The target was a bacterial 3-oxoacyl-(acyl-carrier-protein) reductase, an enzyme of fatty acid synthesis. Its site was a largely loop-lined surface, bordered by helices, that mixed hydrophobic patches with exposed backbone and charged side chains.

Target sequence: MGRLNGRVAIVTGAAQGMGEATARLFLEEGARVLLTDIDQERGAALAAALGGEAAFRTLDVADADDWARAVQIAAELFGGVDILVNNAGYYKPLSLLDSHSEEFGRHVEINDKGTFLGMQAVVAPMRAAGRGAVVNIASVAGLRGGPGMFSYGAAKWAVRGMTRSAAHDLAPFHIRVNAVLPGPIDTQMINTGNDPALNAAITERTLLKRMGQPREVAMATLFLASDEASYVTGTEIIVDGGYSA

Starting binder, a 65-residue minibinder: MTEEEIQKKVNDLVFQVLFSISQAGGKDAAQAAEFVLFHFARVTGEAAEEIKRRAREILDKNLPN

A model of the two together, with the target as the first chain:
Amino acid sequence: MGRLNGRVAIVTGAAQGMGEATARLFLEEGARVLLTDIDQERGAALAAALGGEAAFRTLDVADADDWARAVQIAAELFGGVDILVNNAGYYKPLSLLDSHSEEFGRHVEINDKGTFLGMQAVVAPMRAAGRGAVVNIASVAGLRGGPGMFSYGAAKWAVRGMTRSAAHDLAPFHIRVNAVLPGPIDTQMINTGNDPALNAAITERTLLKRMGQPREVAMATLFLASDEASYVTGTEIIVDGGYSA
Amino acid sequence: MTEEEIQKKVNDLVFQVLFSISQAGGKDAAQAAEFVLFHFARVTGEAAEEIKRRAREILDKNLPN
């Protein structure tokens, strides 16, 4: 039996990248998964390919009504919600000088309000189940600064704060809340072994001298979502190959 | 600007693009890459076009687009 056998998960931003990898791993580990994304076409195609323990629902994470419908669908199809992975995010690489109010607002809406609304939406079903696990996908951009990360960094710093506060508020209901902080992850299947100049750029920045893979992030998320993490709440796992060390 | 300084900036720019692609997700990768390259040209000034050219050559060889 898998590490999530019989559990019901909602994963946001699940149509591609790290969210897709998380959904796939959770299904492999015996969960039933409601994949959600704003990209209906890609998300629906993915869930169909994954089979009967996967379902898809379009979800704008910044829309409270969309969240209510997603939770209702998970309850109807799978009987509840045990796990939430807040993976949906938004990043446009703008410096302070190149940012404008609308782009700053969009980062806050998707990365912060979306995370907040998701956590709020799953409290009722998790209380009914007597258990829950929330995993918020932040970023090493929320841990240290860098060029072109002004709004994204601010938003991902806030996710770390929300994680700690939600852990305090939700502990009485046996709901754990933790974060994963990915570093440079290869979502484009780059062949990093073939070009010394590309390798120099990467090896200068990470102790493990490579980009991570989406599945490697999903493994940390899996641990935090599973009962193996029963004494783990209000904390975070950095998955960055030593980038932040 | 010395060759050593230029090469260091090329490596930094390549990494910034790779990191941005990592954070932006798949469909926004090309946009993230182009914006990082544009931003670099605006703030670096000296040798910016050569640094951008070198970084683009490395990225074009190694990214699937």
């Amino acid at each position: 039996m898998g590490r999530l056998n019989g559990r019901v998960a909602i994963v946001t931003g699940a149509a591609q990248g790290m969210g897709e990898a998380t959904a796939r791993l959770f299904l492999e580990e015996g969960a039933r998964v409601l994949l959600t994304d704003i990209d209906q076409e890609r998300g629906a195609a993915l869930a169909a390919a994954l089979g009967g323990e996967a379902a898809f629902r379009t979800l704008d994470v910044a829309d409270a009504d969309d969240w209510a419908r997603a939770v209702q669908i998970a309850a109807e199809l799978f009987g509840g919600v045990d796990i939430l992975v807040n993976n949906a995010g938004y990043y446009k690489p703008l410096s302070l000088l190149d940012s404008h109010s609308e782009e700053f607002g969009r980062h806050v809406e998707i990365n912060d309000k979306g995370t907040f609304l998701g956590m709020q939406a799953v409290v009722a079903p998790m209380r009914a189940a007597g258990r829950g696990a929330v995993v918020n996908i932040a970023s090493v951009a929320g841990l240290r600064g860098g060029p072109g990360m002004f709004s994204y960094g601010a938003a991902k710093w806030a996710v770390r704060g929300m994680t700690r506060s939600a852990a305090h508020d939700l502990a009485p209901f046996h709901i754990r809340v933790n974060a994963v902080l990915p570093g440079p992850i290869d979502t484009q299947m780059i062949n990093t072994g073939n070009d010394p100049a590309l390798n120099a750029a990467i090896t200068e920045r990470t102790l493990l001298k490579r980009m991570g893979q989406p599945r490697e992030v999903a493994m940390a998320t899996l641990f935090l979502a599973s009962d193996e993490a029963s004494y783990v709440t209000g904390t975070e796992i950095i998955v960055d190959g030593g980038y932040s060390a | 600007m010395t060759e050593e300084e230029i090469q260091k900036k090329v490596n930094d720019l390549v990494f910034q693009v790779l990191f941005s692609i990592s954070q932006a997700g798949g469909k926004d990768a090309a946009q993230a890459a182009e914006f990082v390259l544009f931003h670099f040209a605006r703030v670096t000034g000296e040798a910016a076009e050569e640094i951008k050219r070198r970084a683009r050559e490395i990225l074009d060889k190694n990214l699937p687009n």

Every structure and outcome here reflects a computed view of the interface, with nothing measured at the bench.

The binder's first helix laid F15, L18 and F19 against the target's hydrophobic residues, while S22 and Q23 hydrogen-bonded to the backbone of target G183. The second helix crossed target P93 and formed a salt bridge from R42 to target D98. The third approached target D195 and L198. Each variant was compared with its parent, the highest-ranking design at that point, and mutations always refer to the binder.

F15E ranked worse than the starting design. The phenylalanine had rested against target P184, A201, R205 and Y243. Glutamate made a salt bridge to R205 and a hydrogen bond to Y243 but let go of P184, suggesting that polar bonds were a poor exchange for hydrophobic coverage here.

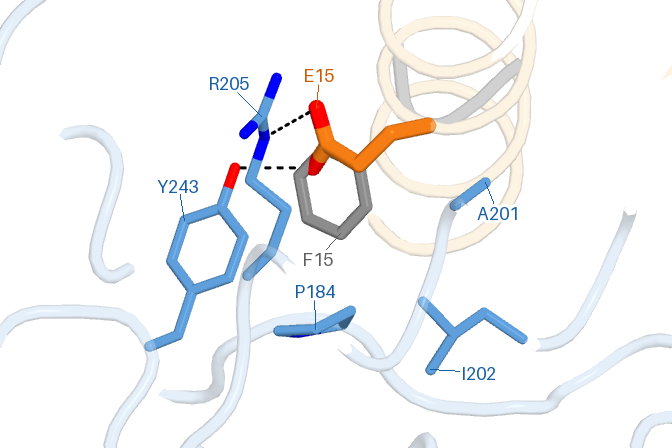
F15E near target P184, R205 and Y243, with the old side chain gray, the new one orange and target residues blue. Only one of the repeated predictions is pictured each time, with dashes for its possible hydrogen bonds; some don't hold up in repeat predictions, and the text doesn't count them.

With F15M+I21L, the ranking was essentially unchanged, and the parent stayed. Methionine held on to target P184, R205 and Y243 and traded A201 for I202. Further along the first helix, leucine met target Q188 just as isoleucine had.

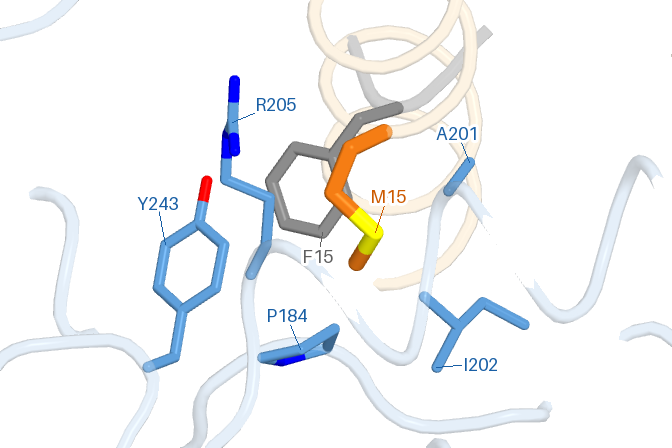
F15M, from F15M+I21L, among target P184, A201, I202, R205 and Y243.

F15M alone also ranked level with the parent and was not kept. It preserved all of the phenylalanine's partners and added target I202. A long, flexible hydrophobic chain could apparently stand in for the ring, though to no advantage.

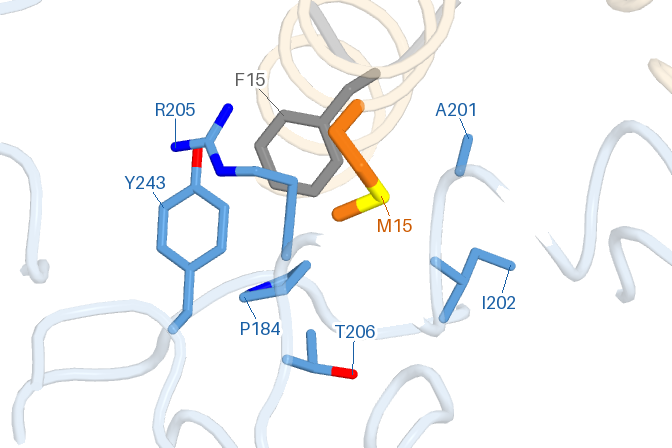
F15M beside target P184, A201, I202, R205 and Y243.

K27Y+F38Y improved the modelled interface and became the parent. In the loop after the first helix, Y27 retained the backbone hydrogen bond to target Q16 and leaned on target Q188. On the second helix, F38 had lacked a consistent partner, whereas Y38 lay against target P93, L94 and G148 and hydrogen-bonded to the S95 backbone. Tyrosine's combination of ring and hydroxyl plausibly suited that loop, but the two mutations were never separated.

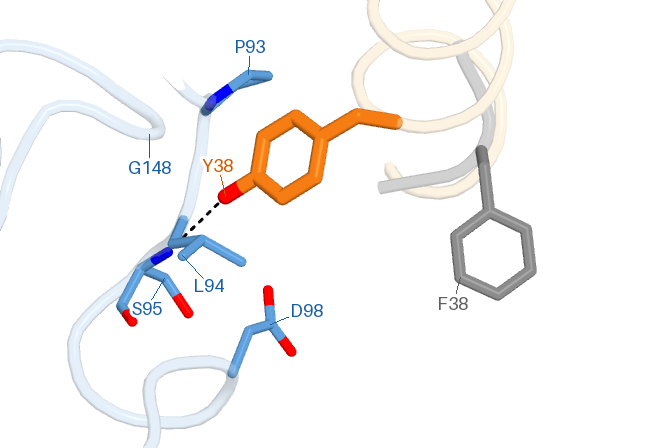
F38Y, from K27Y+F38Y, with target P93, L94, S95, D98 and G148.

L18F ranked below this new parent. The ring kept leucine's contacts with target I190, L198 and I202 and reached M211 too. However, binder S20 lost its hydrogen bond to target Y91, and S22 its bond to the G183 backbone. The bulkier side chain may have nudged the first helix out of position.

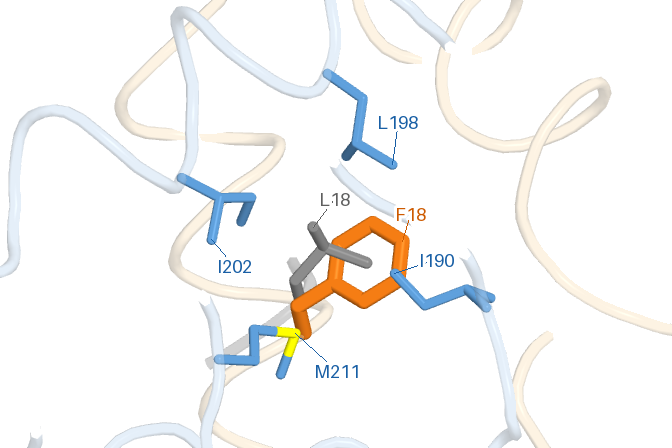
L18F among target I190, L198, I202 and M211.

Under E34R+L63H, the modelled interface deteriorated sharply. Position 34, on the second helix, had no lasting partner with either charge. In the C-terminal tail, histidine gave up leucine's hydrophobic contact with target I190, and binder Y27 came away from target Q16 and Q188. The tail may have been weakened, but the blame could not be divided between the mutations.

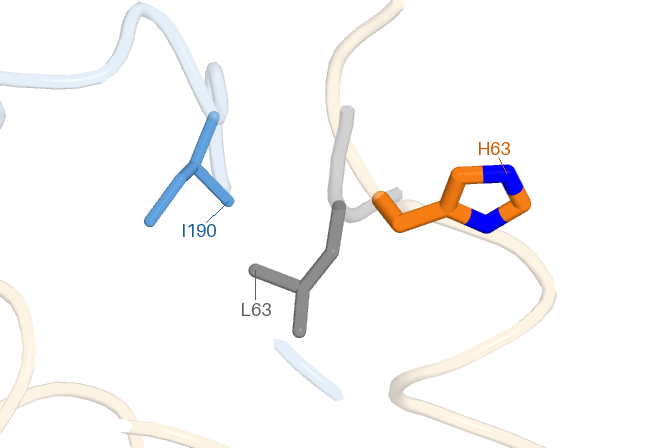
L63H, from E34R+L63H, near target I190.

F15L+R42Q ranked far worse. Leucine touched target I202, R205 and Y243 but missed P184, while the neutral glutamine abolished the salt bridge to target D98. Each of the first two helices thus lost an attachment, and either loss could have driven the result.

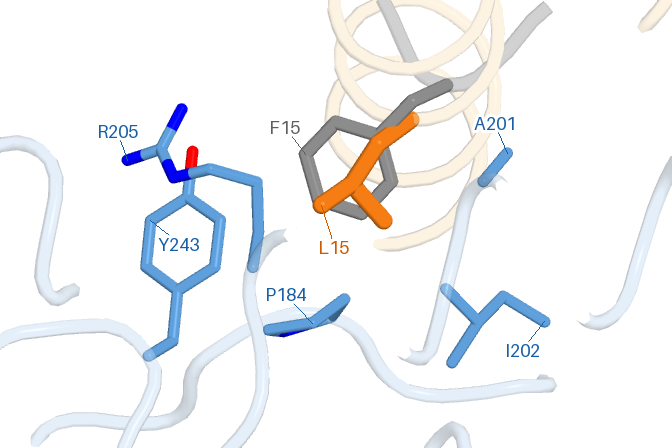
F15L, from F15L+R42Q, with target P184, I202, R205 and Y243.

G26T lowered the ranking. The loop glycine had only grazed target Q16 and Q188, and threonine merely brushed Q16. The backbone hydrogen bond to target Q16 shifted from binder Y27 to G25. Glycine can adopt backbone angles that a beta-branched residue resists, so the loop may have been forced to rearrange.

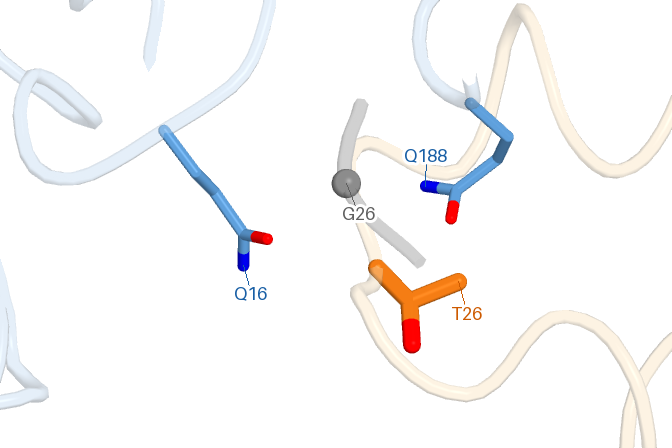
G26T next to target Q16 and Q188.

E34D also ranked worse. Neither acid engaged the target consistently, so direct contacts did not explain the drop, although binder S20 and S22 lost their hydrogen bonds to the target. Aspartate is a poorer helix former than glutamate, and an indirect effect through the second helix was possible.

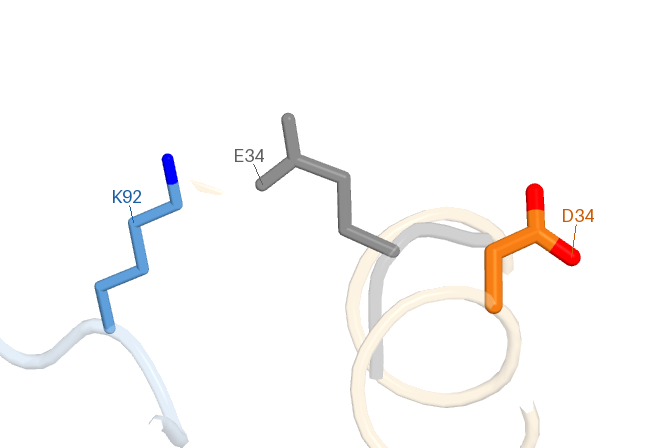
E34D and target K92.

For L18K, the modelled interface deteriorated greatly. Lysine's aliphatic stem still lay against target I190 and L198 and reached M211, but I202 was lost, along with binder S22's bond to the target G183 backbone. A charge with no partner in this hydrophobic patch was probably costly.

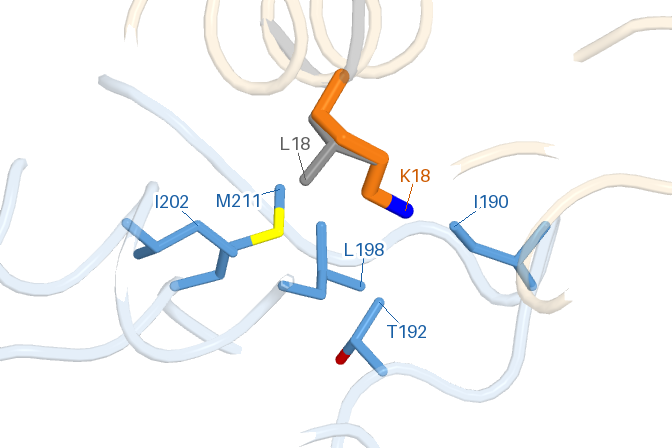
L18K among target I190, L198, I202 and M211.

F15A+F19W ranked far below the parent. Alanine fell short of target P184 and Y243. Tryptophan kept F19's partners, target V140, M149, P184 and Y243, and added G183, yet binder S22 no longer bonded to the backbone of target G183 or I185. A gap at position 15, crowding at position 19, or both could have been responsible.

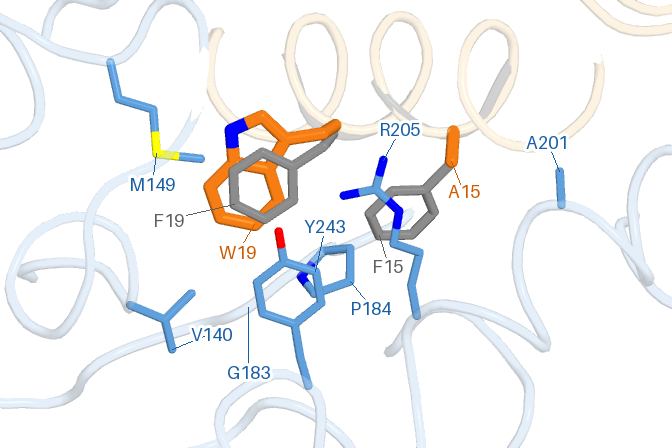
F15A+F19W with target V140, M149, G183, P184, R205 and Y243.

L18F+E34P brought a large fall in rank. F18 met the same target residues as leucine, I190, L198 and I202, and P34 stayed clear of the target. Binder Y27 lost its hold on target Q16 and Q188. Since L18F alone had been less damaging, proline probably added to the harm by disrupting the second helix.

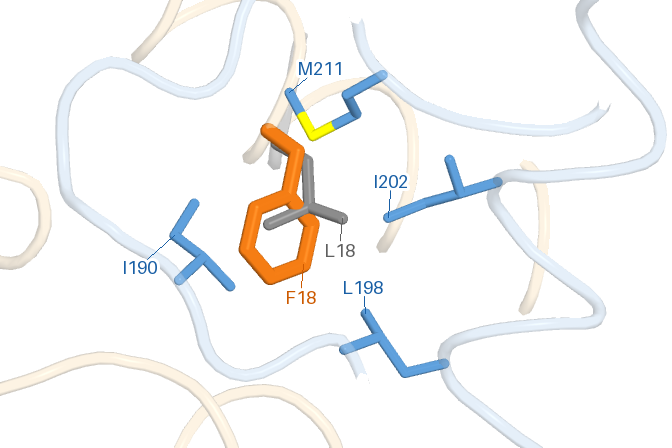
L18F, from L18F+E34P, beside target I190, L198, I202 and M211.

F19L made the modelled interface much worse. Leucine still touched target M149, P184 and Y243 and picked up G183, but it did not reach V140. Binder Y27 and F35 also shed contacts. This pocket appeared to need the reach and flat face of an aromatic ring.

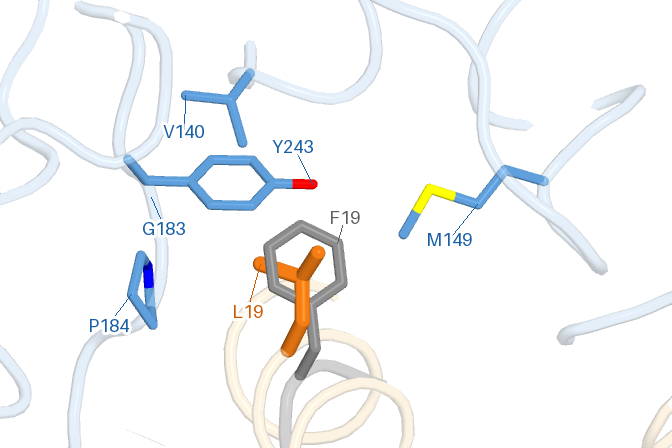
F19L among target V140, M149, G183, P184 and Y243.

P64K ranked better and replaced the parent. Proline had only skimmed target Q188 and I190. Lysine ran along target Q188, M189, I190 and N191, hydrogen-bonded to the Q188 backbone and paired its own backbone with that of M189. Binder N62 gained a backbone bond to target N191, and I21 and Y27 now met target M189. Proline lacks an amide hydrogen and restricts the chain, so replacing it probably let the tail pair with this loop. No salt bridge was involved.

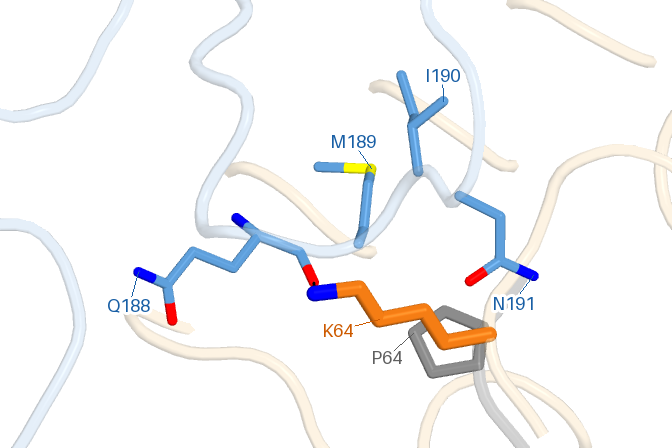
P64K along target Q188, M189, I190 and N191.

L18F, now on the K64 parent, ranked far worse. Leucine here touched target L198, I202 and M211, whereas phenylalanine exchanged I202 for I190. Binder I21 and Y27 both lost target M189, suggesting that the ring disturbed the newly engaged loop.

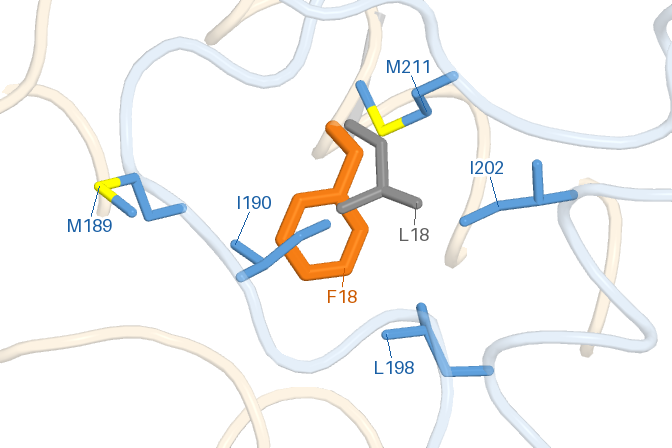
L18F with target M189, I190, L198, I202 and M211.

With L18I, the modelled interface deteriorated steeply. Isoleucine likewise swapped target I202 for I190, while binder I21 lost target M189 and Y27 lost its bond to target Q16. As the two side chains are the same size, leucine's shape seemed to matter as well as its bulk.

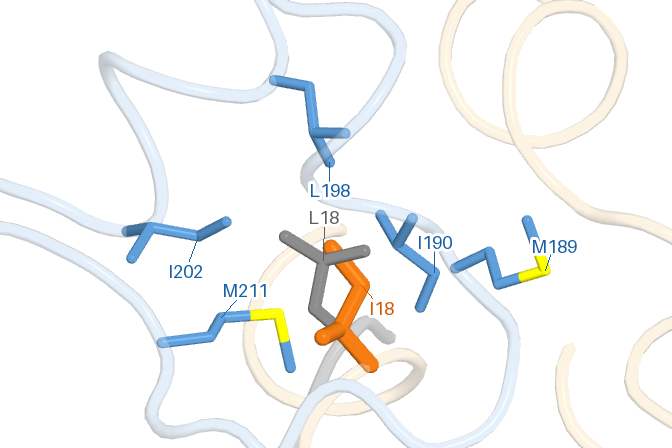
L18I near target M189, I190, L198, I202 and M211.

The best design overall carried K27Y+F38Y+P64K. It ranked far better than the start, and its interface was predicted with confidence.

Final binder: MTEEEIQKKVNDLVFQVLFSISQAGGYDAAQAAEFVLYHFARVTGEAAEEIKRRAREILDKNLKN

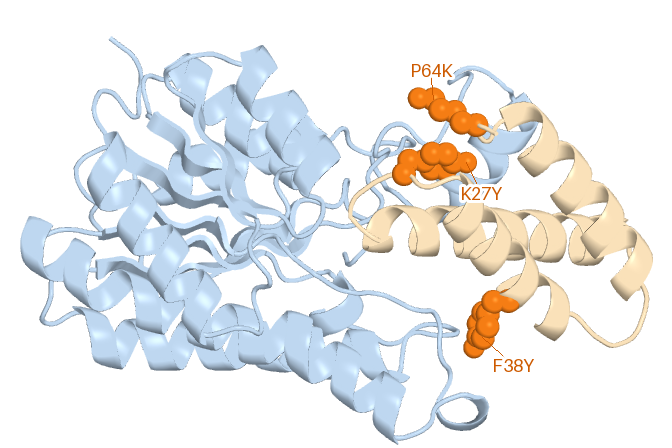
The final complex, with the target pale blue, the binder pale orange and the side chains of K27Y, F38Y and P64K as orange spheres.

Against this target, the predictions favored a closely fitted hydrophobic face on the binder's first helix. Position 15 suited phenylalanine or methionine, both of which reached target P184. Position 18 suited leucine, against target L198, I202 and M211, and position 19 suited phenylalanine, extending to target V140. Beside them, the polar S22 and Q23 bonded to the target's G183 backbone, with Q23 also reaching target S139 and Y152, though neither binder residue was varied.

Around this core, the predictions favored tyrosines at 27 and 38, tested only as a pair, against the target's Q188–M189 and P93–S95 loops. They also favored lysine over proline at 64, with the tail's backbone paired to target M189 and N191. R42 retained its salt bridge to target D98, although its contribution was never isolated.

The changes to avoid, by these predictions, were a charge at 15 or 18, a bulkier or beta-branched residue at 18, the smaller leucine at 19, threonine in place of G26, and aspartate or probably proline at 34. Extra contacts at a mutated position often failed to help when the neighboring hydrogen bonds and loop contacts were lost.